# Mutating a minibinder against a Burkholderia DUF86 domain-containing protein

Target sequence: MVVAKSRQELCAFIADSIHMIVHGHIQGYDFSSFKVDPRAQDAVIYRLAVIGETANLLLKTYPVEIGRVEGLKRLLLLSNGMRNILIHQHWNISLRIVRETVVRDLHHLASHIDKLEASNR

Starting minibinder: MTEEELTEYKSHNRILILIYDNQGEEAARKAVDEITADMSPEDRAEFKAIFEEELRKYKELKAQ

Predicted structure:
Amino acid sequence: MVVAKSRQELCAFIADSIHMIVHGHIQGYDFSSFKVDPRAQDAVIYRLAVIGETANLLLKTYPVEIGRVEGLKRLLLLSNGMRNILIHQHWNISLRIVRETVVRDLHHLASHIDKLEASNR
Amino acid sequence: MTEEELTEYKSHNRILILIYDNQGEEAARKAVDEITADMSPEDRAEFKAIFEEELRKYKELKAQ
Repeated sequence: MVVAKSRQELCAFIADSIHMIVHGHIQGYDFSSFKVDPRAQDAVIYRLAVIGETANLLLKTYPVEIGRVEGLKRLLLLSNGMRNILIHQHWNISLRIVRETVVRDLHHLASHIDKLEASNR
Repeated sequence: MTEEELTEYKSHNRILILIYDNQGEEAARKAVDEITADMSPEDRAEFKAIFEEELRKYKELKAQ
């Protein structure tokens, strides 16, 4: 029997993955240190790709619930778009944009996921 | 538009610029169309205007 992941499980996985990146993998790195640390790069890129895959599953499985949170669909679509770049063209990826996405942008996704989880409608 | 909304739109554009840089301008514009599909016409026009300006800046920076 195949058991579909619940909305709550998918949301928790994204939130946990953002936490791992922001408070673990990127913690203490500026761009110059990130650029020369392939271990940190791989950890961040992998987790971003996992976020994007999970975002796609959330879009496919819970489209009505996602539509109730303004802006969430856009963030999930962008997260999946980023995943597609990361897994297909990793040698051409701007590490500066990757780090800036993590440092400056992931909180938007986390905030919208929190709003979805707060909603019991 | 609020400062928070502008900040969020600018953050969306970082990923759209990444799409442009890796998959080309047509791919980036298709992504813009997809993510703005549910916006009001006014909001969509505003988002697109911001995207075009950020793309223009990126192209200038890249050319230097």

All structures and binding outcomes described here were computed, not measured.

## Thr7→Ser + Tyr9→Trp

The binder mutations Thr7→Ser + Tyr9→Trp were predicted to improve binding. Both lay in the first helix. Position 7 only grazed the target's His108 before and after, and neither aromatic residue at position 9 held a steady contact, so the interface did not explain the gain. This variant became the template, the design on which further mutations were made.

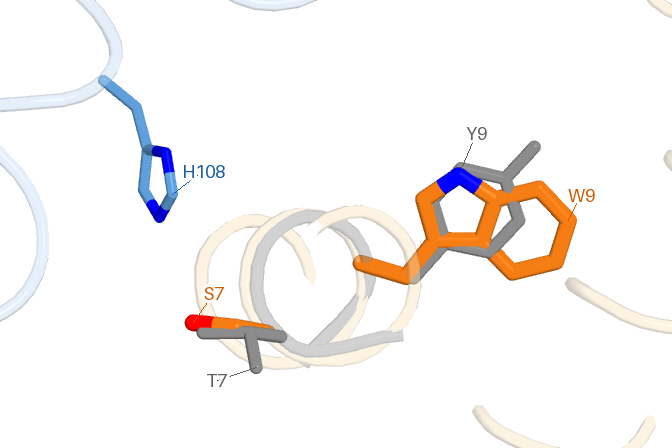
Thr7→Ser + Tyr9→Trp with target His108, showing old side chains in gray, new ones in orange and target residues in blue. Throughout, dashed lines are the polar contacts of just the one model drawn; the discussion ignores those that don't recur across predictions.

## Leu18→Phe

Leu18→Phe brought a large predicted gain. On the binder's first helix, leucine had rested against the target's Met82, Ile85, Ile93 and Ile97. Phenylalanine kept those partners and also reached Leu86 and Val98, suggesting that the broader ring filled this hydrophobic patch more completely. Binder Gln23 also came into contact with target Ile85. Phe18 was carried forward.

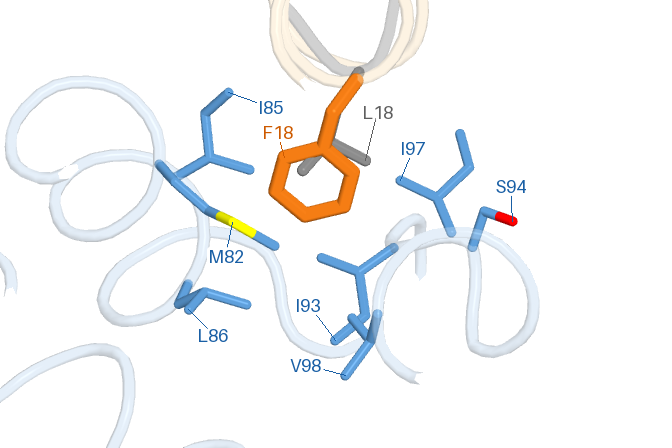
Leu18→Phe with target Met82, Ile85, Leu86, Ile93, Ile97 and Val98.

## Ala31→Met + Glu34→Lys

With Ala31→Met + Glu34→Lys in the second helix, the binder ranked higher. Alanine had made no steady contact, whereas the longer methionine reached target Leu78. Position 34 lay against target Leu77 both before and after its charge was reversed. The added nonpolar contact was a plausible source of the gain, although the mutations were not tested separately. Both entered the template.

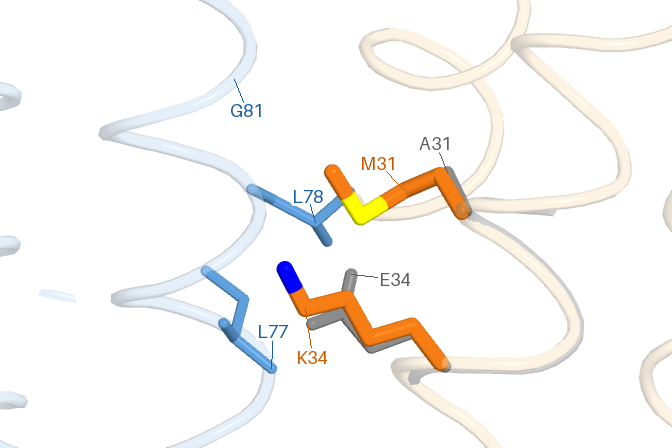
Ala31→Met + Glu34→Lys with target Leu77, Leu78 and Gly81.

## Ile15→Phe + Gln23→Ala

Predicted binding was greatly reduced by Ile15→Phe + Gln23→Ala. Phenylalanine kept isoleucine's contacts with target Leu78 and Met82 and extended to Thr101 and Asp105, while Ala23 gave up the contact with Ile85. Binder Ile19 gained target Gly81, but binder Ser7 lost a hydrogen bond to His108, Arg14 left Glu100 and Asn22 left Ile93. The bulky ring may have disturbed the seating of the first helix, though the loss of Gln23 could also have mattered. The template was kept.

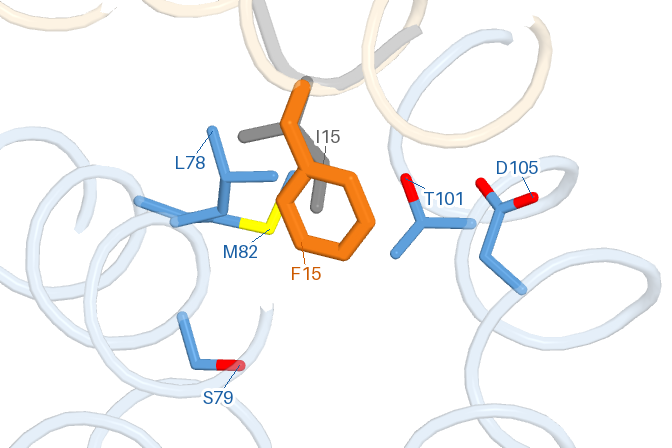
Ile15→Phe with target Leu78, Met82, Thr101 and Asp105.

## Glu8→Asn + Phe18→His

Glu8→Asn + Phe18→His ranked far lower and yielded no reliable model of the complex. In the template, Glu8 had leaned on target His108 and hydrogen-bonded to His112, while Phe18 occupied the hydrophobic patch. A shorter, neutral residue at 8 and a polar ring at 18 might have weakened both sites at once. Neither was retained.

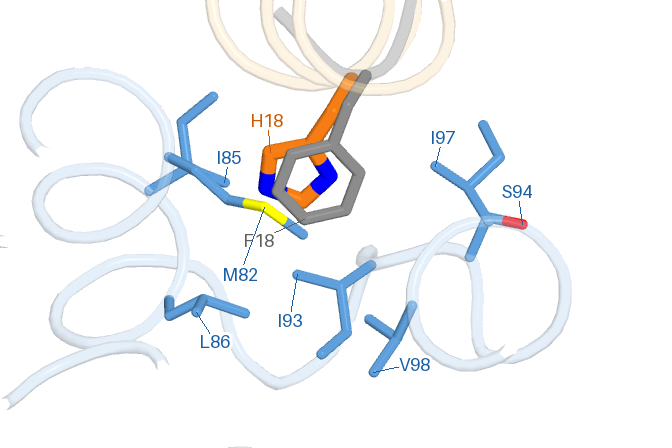
Phe18→His, laid onto the template's pose, with target Met82, Ile85, Leu86, Ile93, Ile97 and Val98.

## Asn22→His + Met31→Ala

Asn22→His + Met31→Ala was predicted to impair binding. Asn22, late in the first helix, had touched target Ile85 and Ile93. Histidine added Gln89 and Ser94 and formed hydrogen bonds to the backbone of Asn92 and Ser94. Meanwhile, Ala31 no longer reached target Leu78, and binder Ile15 lost Met82. The new polar contacts apparently did not offset the lost packing, so the template stood.

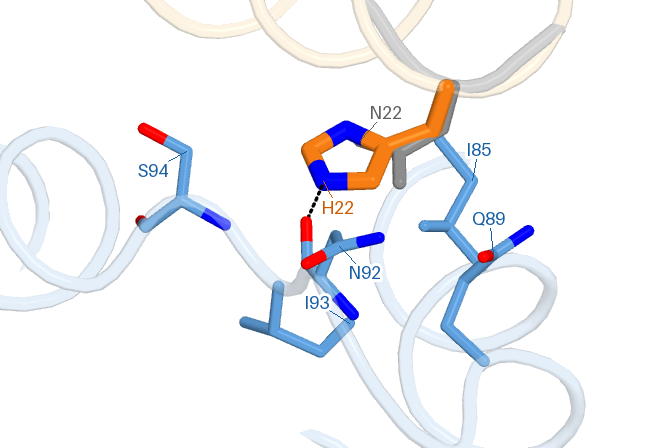
Asn22→His with target Ile85, Gln89, Asn92, Ile93 and Ser94.

## His12→Leu

His12→Leu ranked better than the template. Histidine, in the first helix, had sat against target Leu75 and Leu78; leucine held both and added Arg74. A nonpolar side chain probably suited these leucines better and could also lie along the aliphatic part of the arginine. The gain came even though binder Ile15 lost contact with target Met82. Leu12 joined the template.

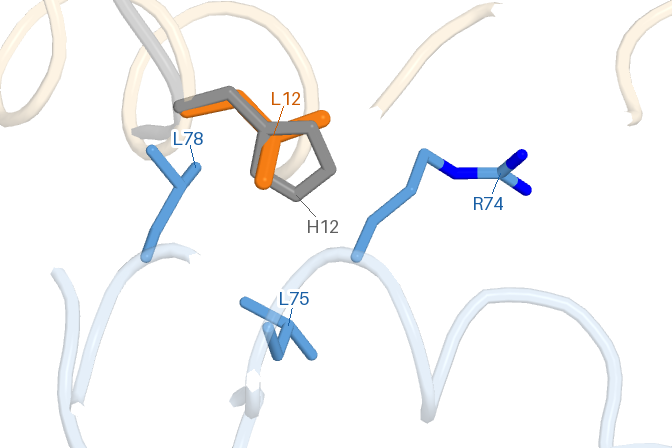
His12→Leu with target Arg74, Leu75 and Leu78.

## Ser7→Tyr + Asn22→Leu

A large predicted loss followed Ser7→Tyr + Asn22→Leu, and the binder could not be placed with confidence. Ser7 had hydrogen-bonded to target His108, and Asn22 had met Ile85 and Ile93. Tyrosine may have been too large to reproduce the serine's bond, but without a trustworthy structure neither mutation could be singled out. Both were dropped.

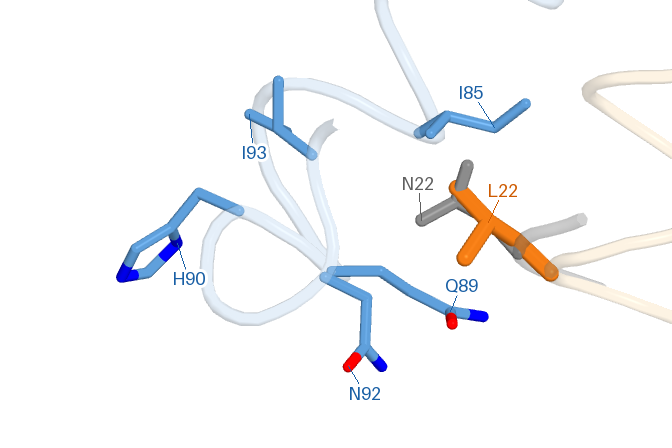
Asn22→Leu with target Ile85, Gln89, His90, Asn92 and Ile93.

## Ile19→Leu

The Ile19→Leu variant ranked worse. Either side chain at this first-helix position touched target Ile85, so the contacts offered no explanation. The two residues are isomers, and the different branch point may have altered the fit. Ile19 stayed.

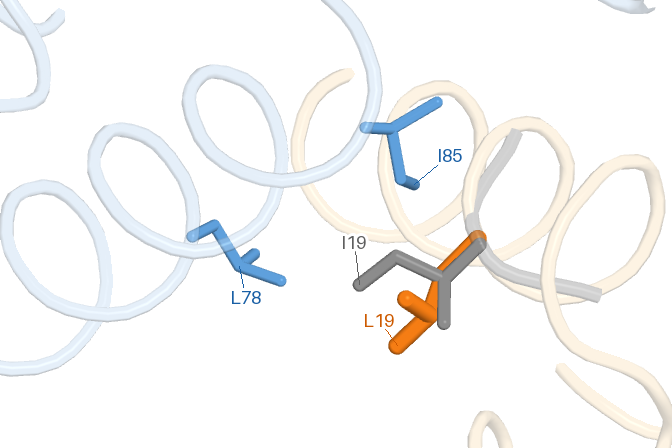
Ile19→Leu with target Leu78 and Ile85.

## Phe18→Ser + Asn22→Phe

Phe18→Ser + Asn22→Phe was predicted to impair binding severely. Serine only brushed target Ile85 and Ile97, leaving most of the hydrophobic patch uncovered. Phe22 kept Ile85 and Ile93 and added Gln89 and Asn92, while binder Arg14 lost its packing against target Glu100 and Asp105. A ring one helical turn away seemed unable to replace the ring at 18. The template was unchanged.

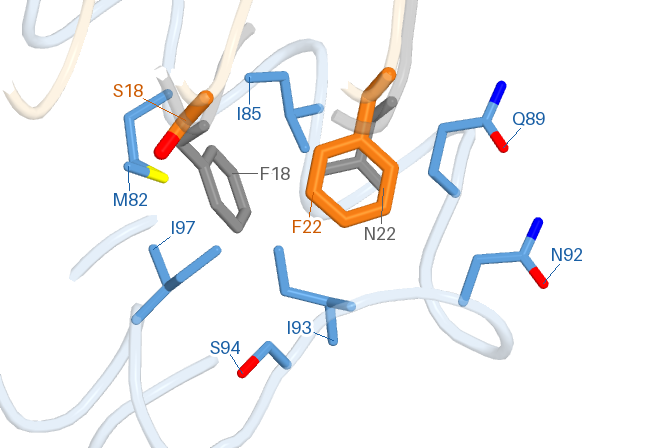
Phe18→Ser + Asn22→Phe with target Met82, Ile85, Gln89, Asn92, Ile93 and Ile97.

## Ser11→Arg + Met31→Val

Ser11→Arg + Met31→Val ranked much lower, with no dependable binding arrangement. Ser11, in the first helix, had pressed against target Asp105 and hydrogen-bonded to it. Arginine could in principle pair with aspartate, but may have lacked room here, and valine may have been too short to reach target Leu78 as methionine had. The variant was set aside.

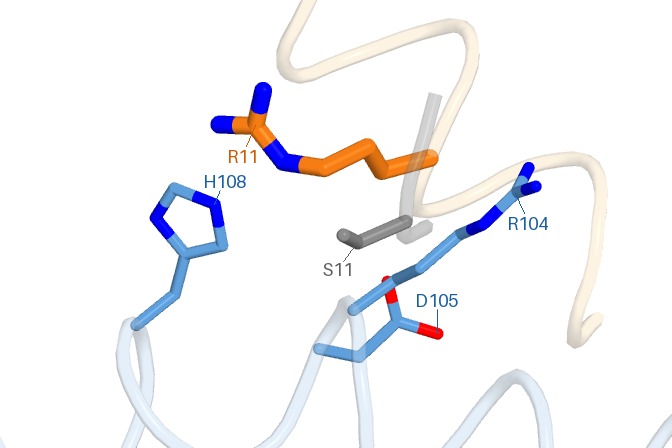
Ser11→Arg with target Arg104, Asp105 and His108.

## Ser11→Tyr + Ile35→Leu

For Ser11→Tyr + Ile35→Leu, predicted binding was sharply reduced. Tyrosine touched target Leu75, Asp105 and His108 but lacked serine's hydrogen bond to Asp105. Leu35, in the second helix, kept isoleucine's contacts with target Arg74, Leu77 and Leu78. Binder Ile15 regained Met82, while Arg14 lost its packing on Arg104. The missing hydrogen bond made position 11 the likelier cause, though not a proven one. Neither mutation was kept.

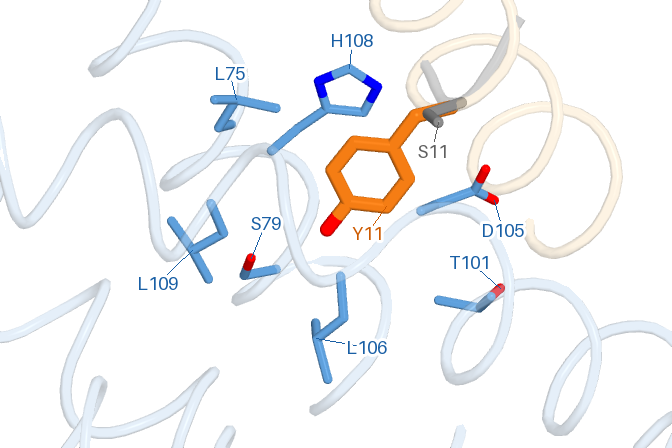
Ser11→Tyr with target Leu75, Asp105, His108 and their neighbors.

## Ser11→Ile + Asp38→Tyr

Ser11→Ile + Asp38→Tyr gave a large predicted loss and no credible docked structure. Isoleucine had no hydroxyl to offer target Asp105. Tyrosine removed the charge with which Asp38, in a binder loop, had formed a salt bridge to target Arg74. Losing either polar interaction could have contributed, and the template remained in place.

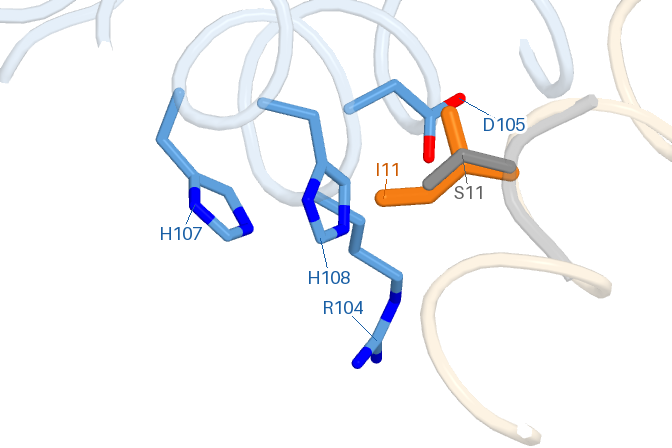
Ser11→Ile, laid onto the template's pose, with target Arg104, Asp105, His107 and His108.

## Ser7→Glu + Ser11→Pro

The Ser7→Glu + Ser11→Pro variant ranked far worse, and its position on the target was uncertain. It replaced the serines that had hydrogen-bonded to target His108 and Asp105, respectively. Proline also lacks the backbone amide hydrogen that a helix relies on, so it may have distorted the binder's main contact surface. Both serines were retained.

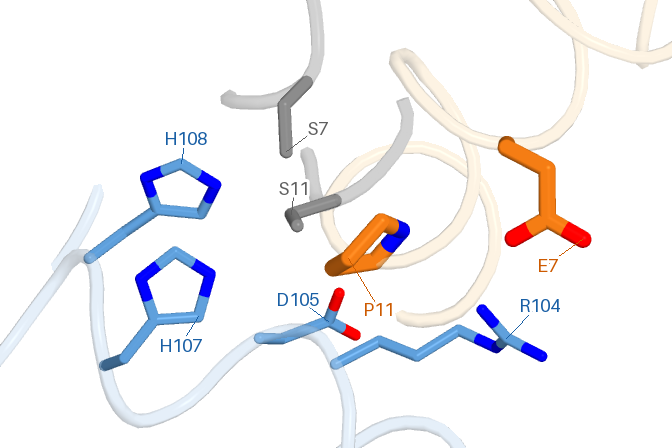
Ser7→Glu + Ser11→Pro, laid onto the template's pose, with target Arg104, Asp105, His107 and His108.

## Ile15→Glu

Ile15→Glu greatly reduced predicted binding. Isoleucine had rested on target Leu78, whereas glutamate touched Ile97 in a complex where the binder sat differently. Burying a carboxylate beside leucine would be costly, which may explain the move. Together with the Phe15 variant, this suggested a preference for a medium-sized nonpolar residue, and Ile15 stayed.

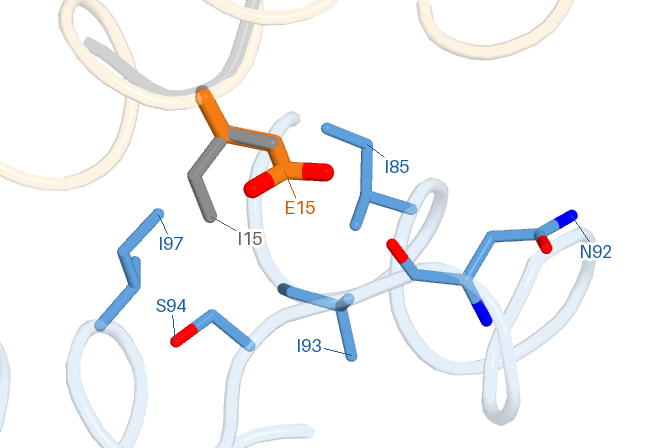
Ile15→Glu, with the old binder laid onto the new pose, near target Ile85, Asn92, Ile93, Ser94 and Ile97.

## Phe47→Tyr

Phe47→Tyr ranked lower. Neither residue, in the binder's third helix, made steady contact with the target, and the only change was an added contact between binder Met31 and target Leu77. The interface did not account for the loss; the hydroxyl may have disturbed the binder's own packing. Phe47 was kept.

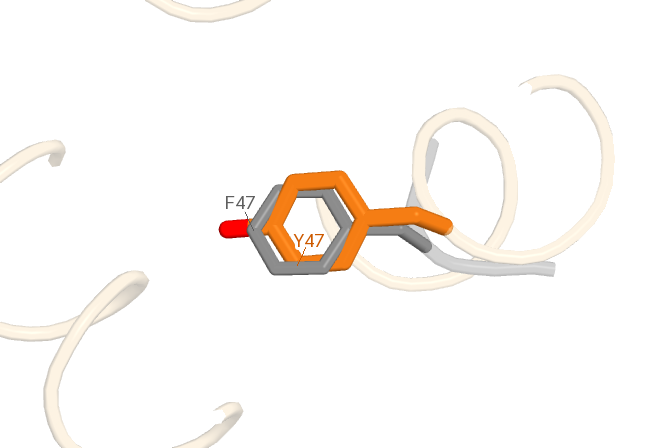
Phe47→Tyr, with no target residue close enough to be drawn.

## Glu8→Thr + Phe18→Arg

Glu8→Thr + Phe18→Arg was predicted to impair binding greatly, leaving no convincing complex. Threonine was probably too short to maintain Glu8's hydrogen bond to target His112, and arginine put a charge where phenylalanine had covered nonpolar side chains. Like the histidine and serine variants, this fit a need for hydrophobic bulk at 18, although each carried a second mutation. The template stood.

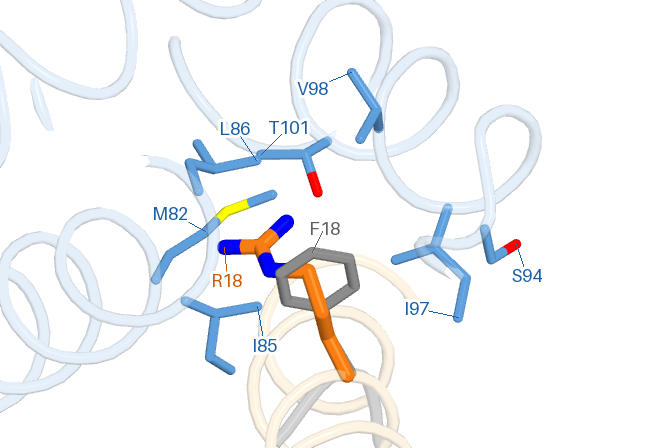
Phe18→Arg, laid onto the template's pose, with target Met82, Ile85, Leu86, Ile97, Val98 and Thr101.

## Asn22→Glu + Met31→Ala

With Asn22→Glu + Met31→Ala, the binder ranked much worse. Glutamate kept asparagine's contacts with target Ile85 and Ile93 and added a hydrogen bond to the Ser94 backbone, while alanine scarcely reached Leu78. As in the His22 variant, a new hydrogen bond did not rescue a design lacking Met31, and a charge beside the isoleucines may have added to the cost. Neither mutation was adopted.

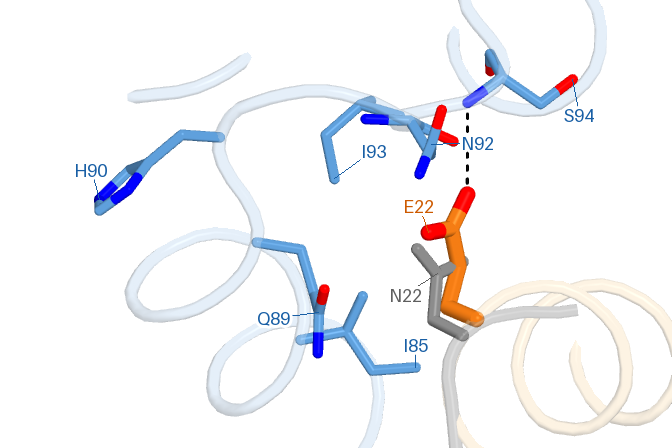
Asn22→Glu with target Ile85, Gln89, His90, Asn92, Ile93 and Ser94.

## Thr7→Ser + Tyr9→Trp + His12→Leu + Leu18→Phe + Ala31→Met + Glu34→Lys

The template carrying these mutations was the best design overall. It ranked far higher than the starting binder, and its interface was predicted with confidence.

Final sequence: MTEEELSEWKSLNRILIFIYDNQGEEAARKMVDKITADMSPEDRAEFKAIFEEELRKYKELKAQ

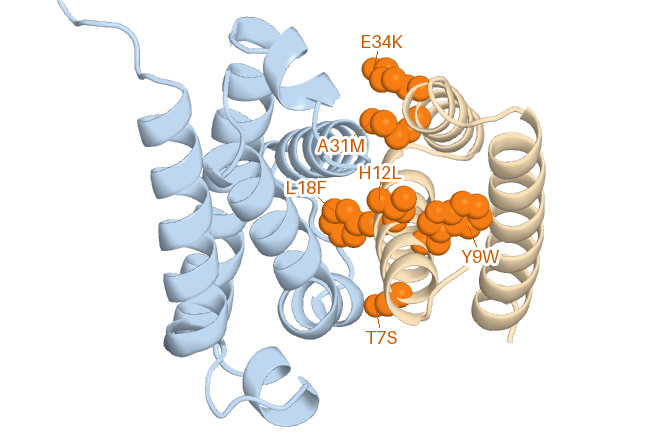
The final complex, with the target in pale blue, the binder in pale orange and side chains that differ from the start as orange spheres.

The predictions favored a binder whose first helix covered the target's hydrophobic surface. The clearest preference was for a large nonpolar ring at binder position 18, against target Met82, Ile85, Leu86, Ile93, Ile97 and Val98. Aliphatic side chains suited the neighboring surface: binder Leu12, Ile15, Leu16, Met31 and Ile35 gathered around target Leu78, and Ile19 met Ile85.

Polar contacts flanked this core in the favored model. Binder Ser7 and Glu8 hydrogen-bonded to target His108 and His112, Ser11 and Arg14 engaged Asp105, and Asp38 paired with Arg74. Every replacement of Ser11 ranked far lower, always alongside another mutation, which suggested keeping a small hydrogen-bond donor there.

The predictions argued against a charge at binder position 15 and, less directly, against polar residues at 18, bulk at 11 or 15, and shortening Met31. No variant that replaced Asn22 ranked higher, even when it added contacts, and conservative swaps at Ile19 and Phe47 also brought predicted losses.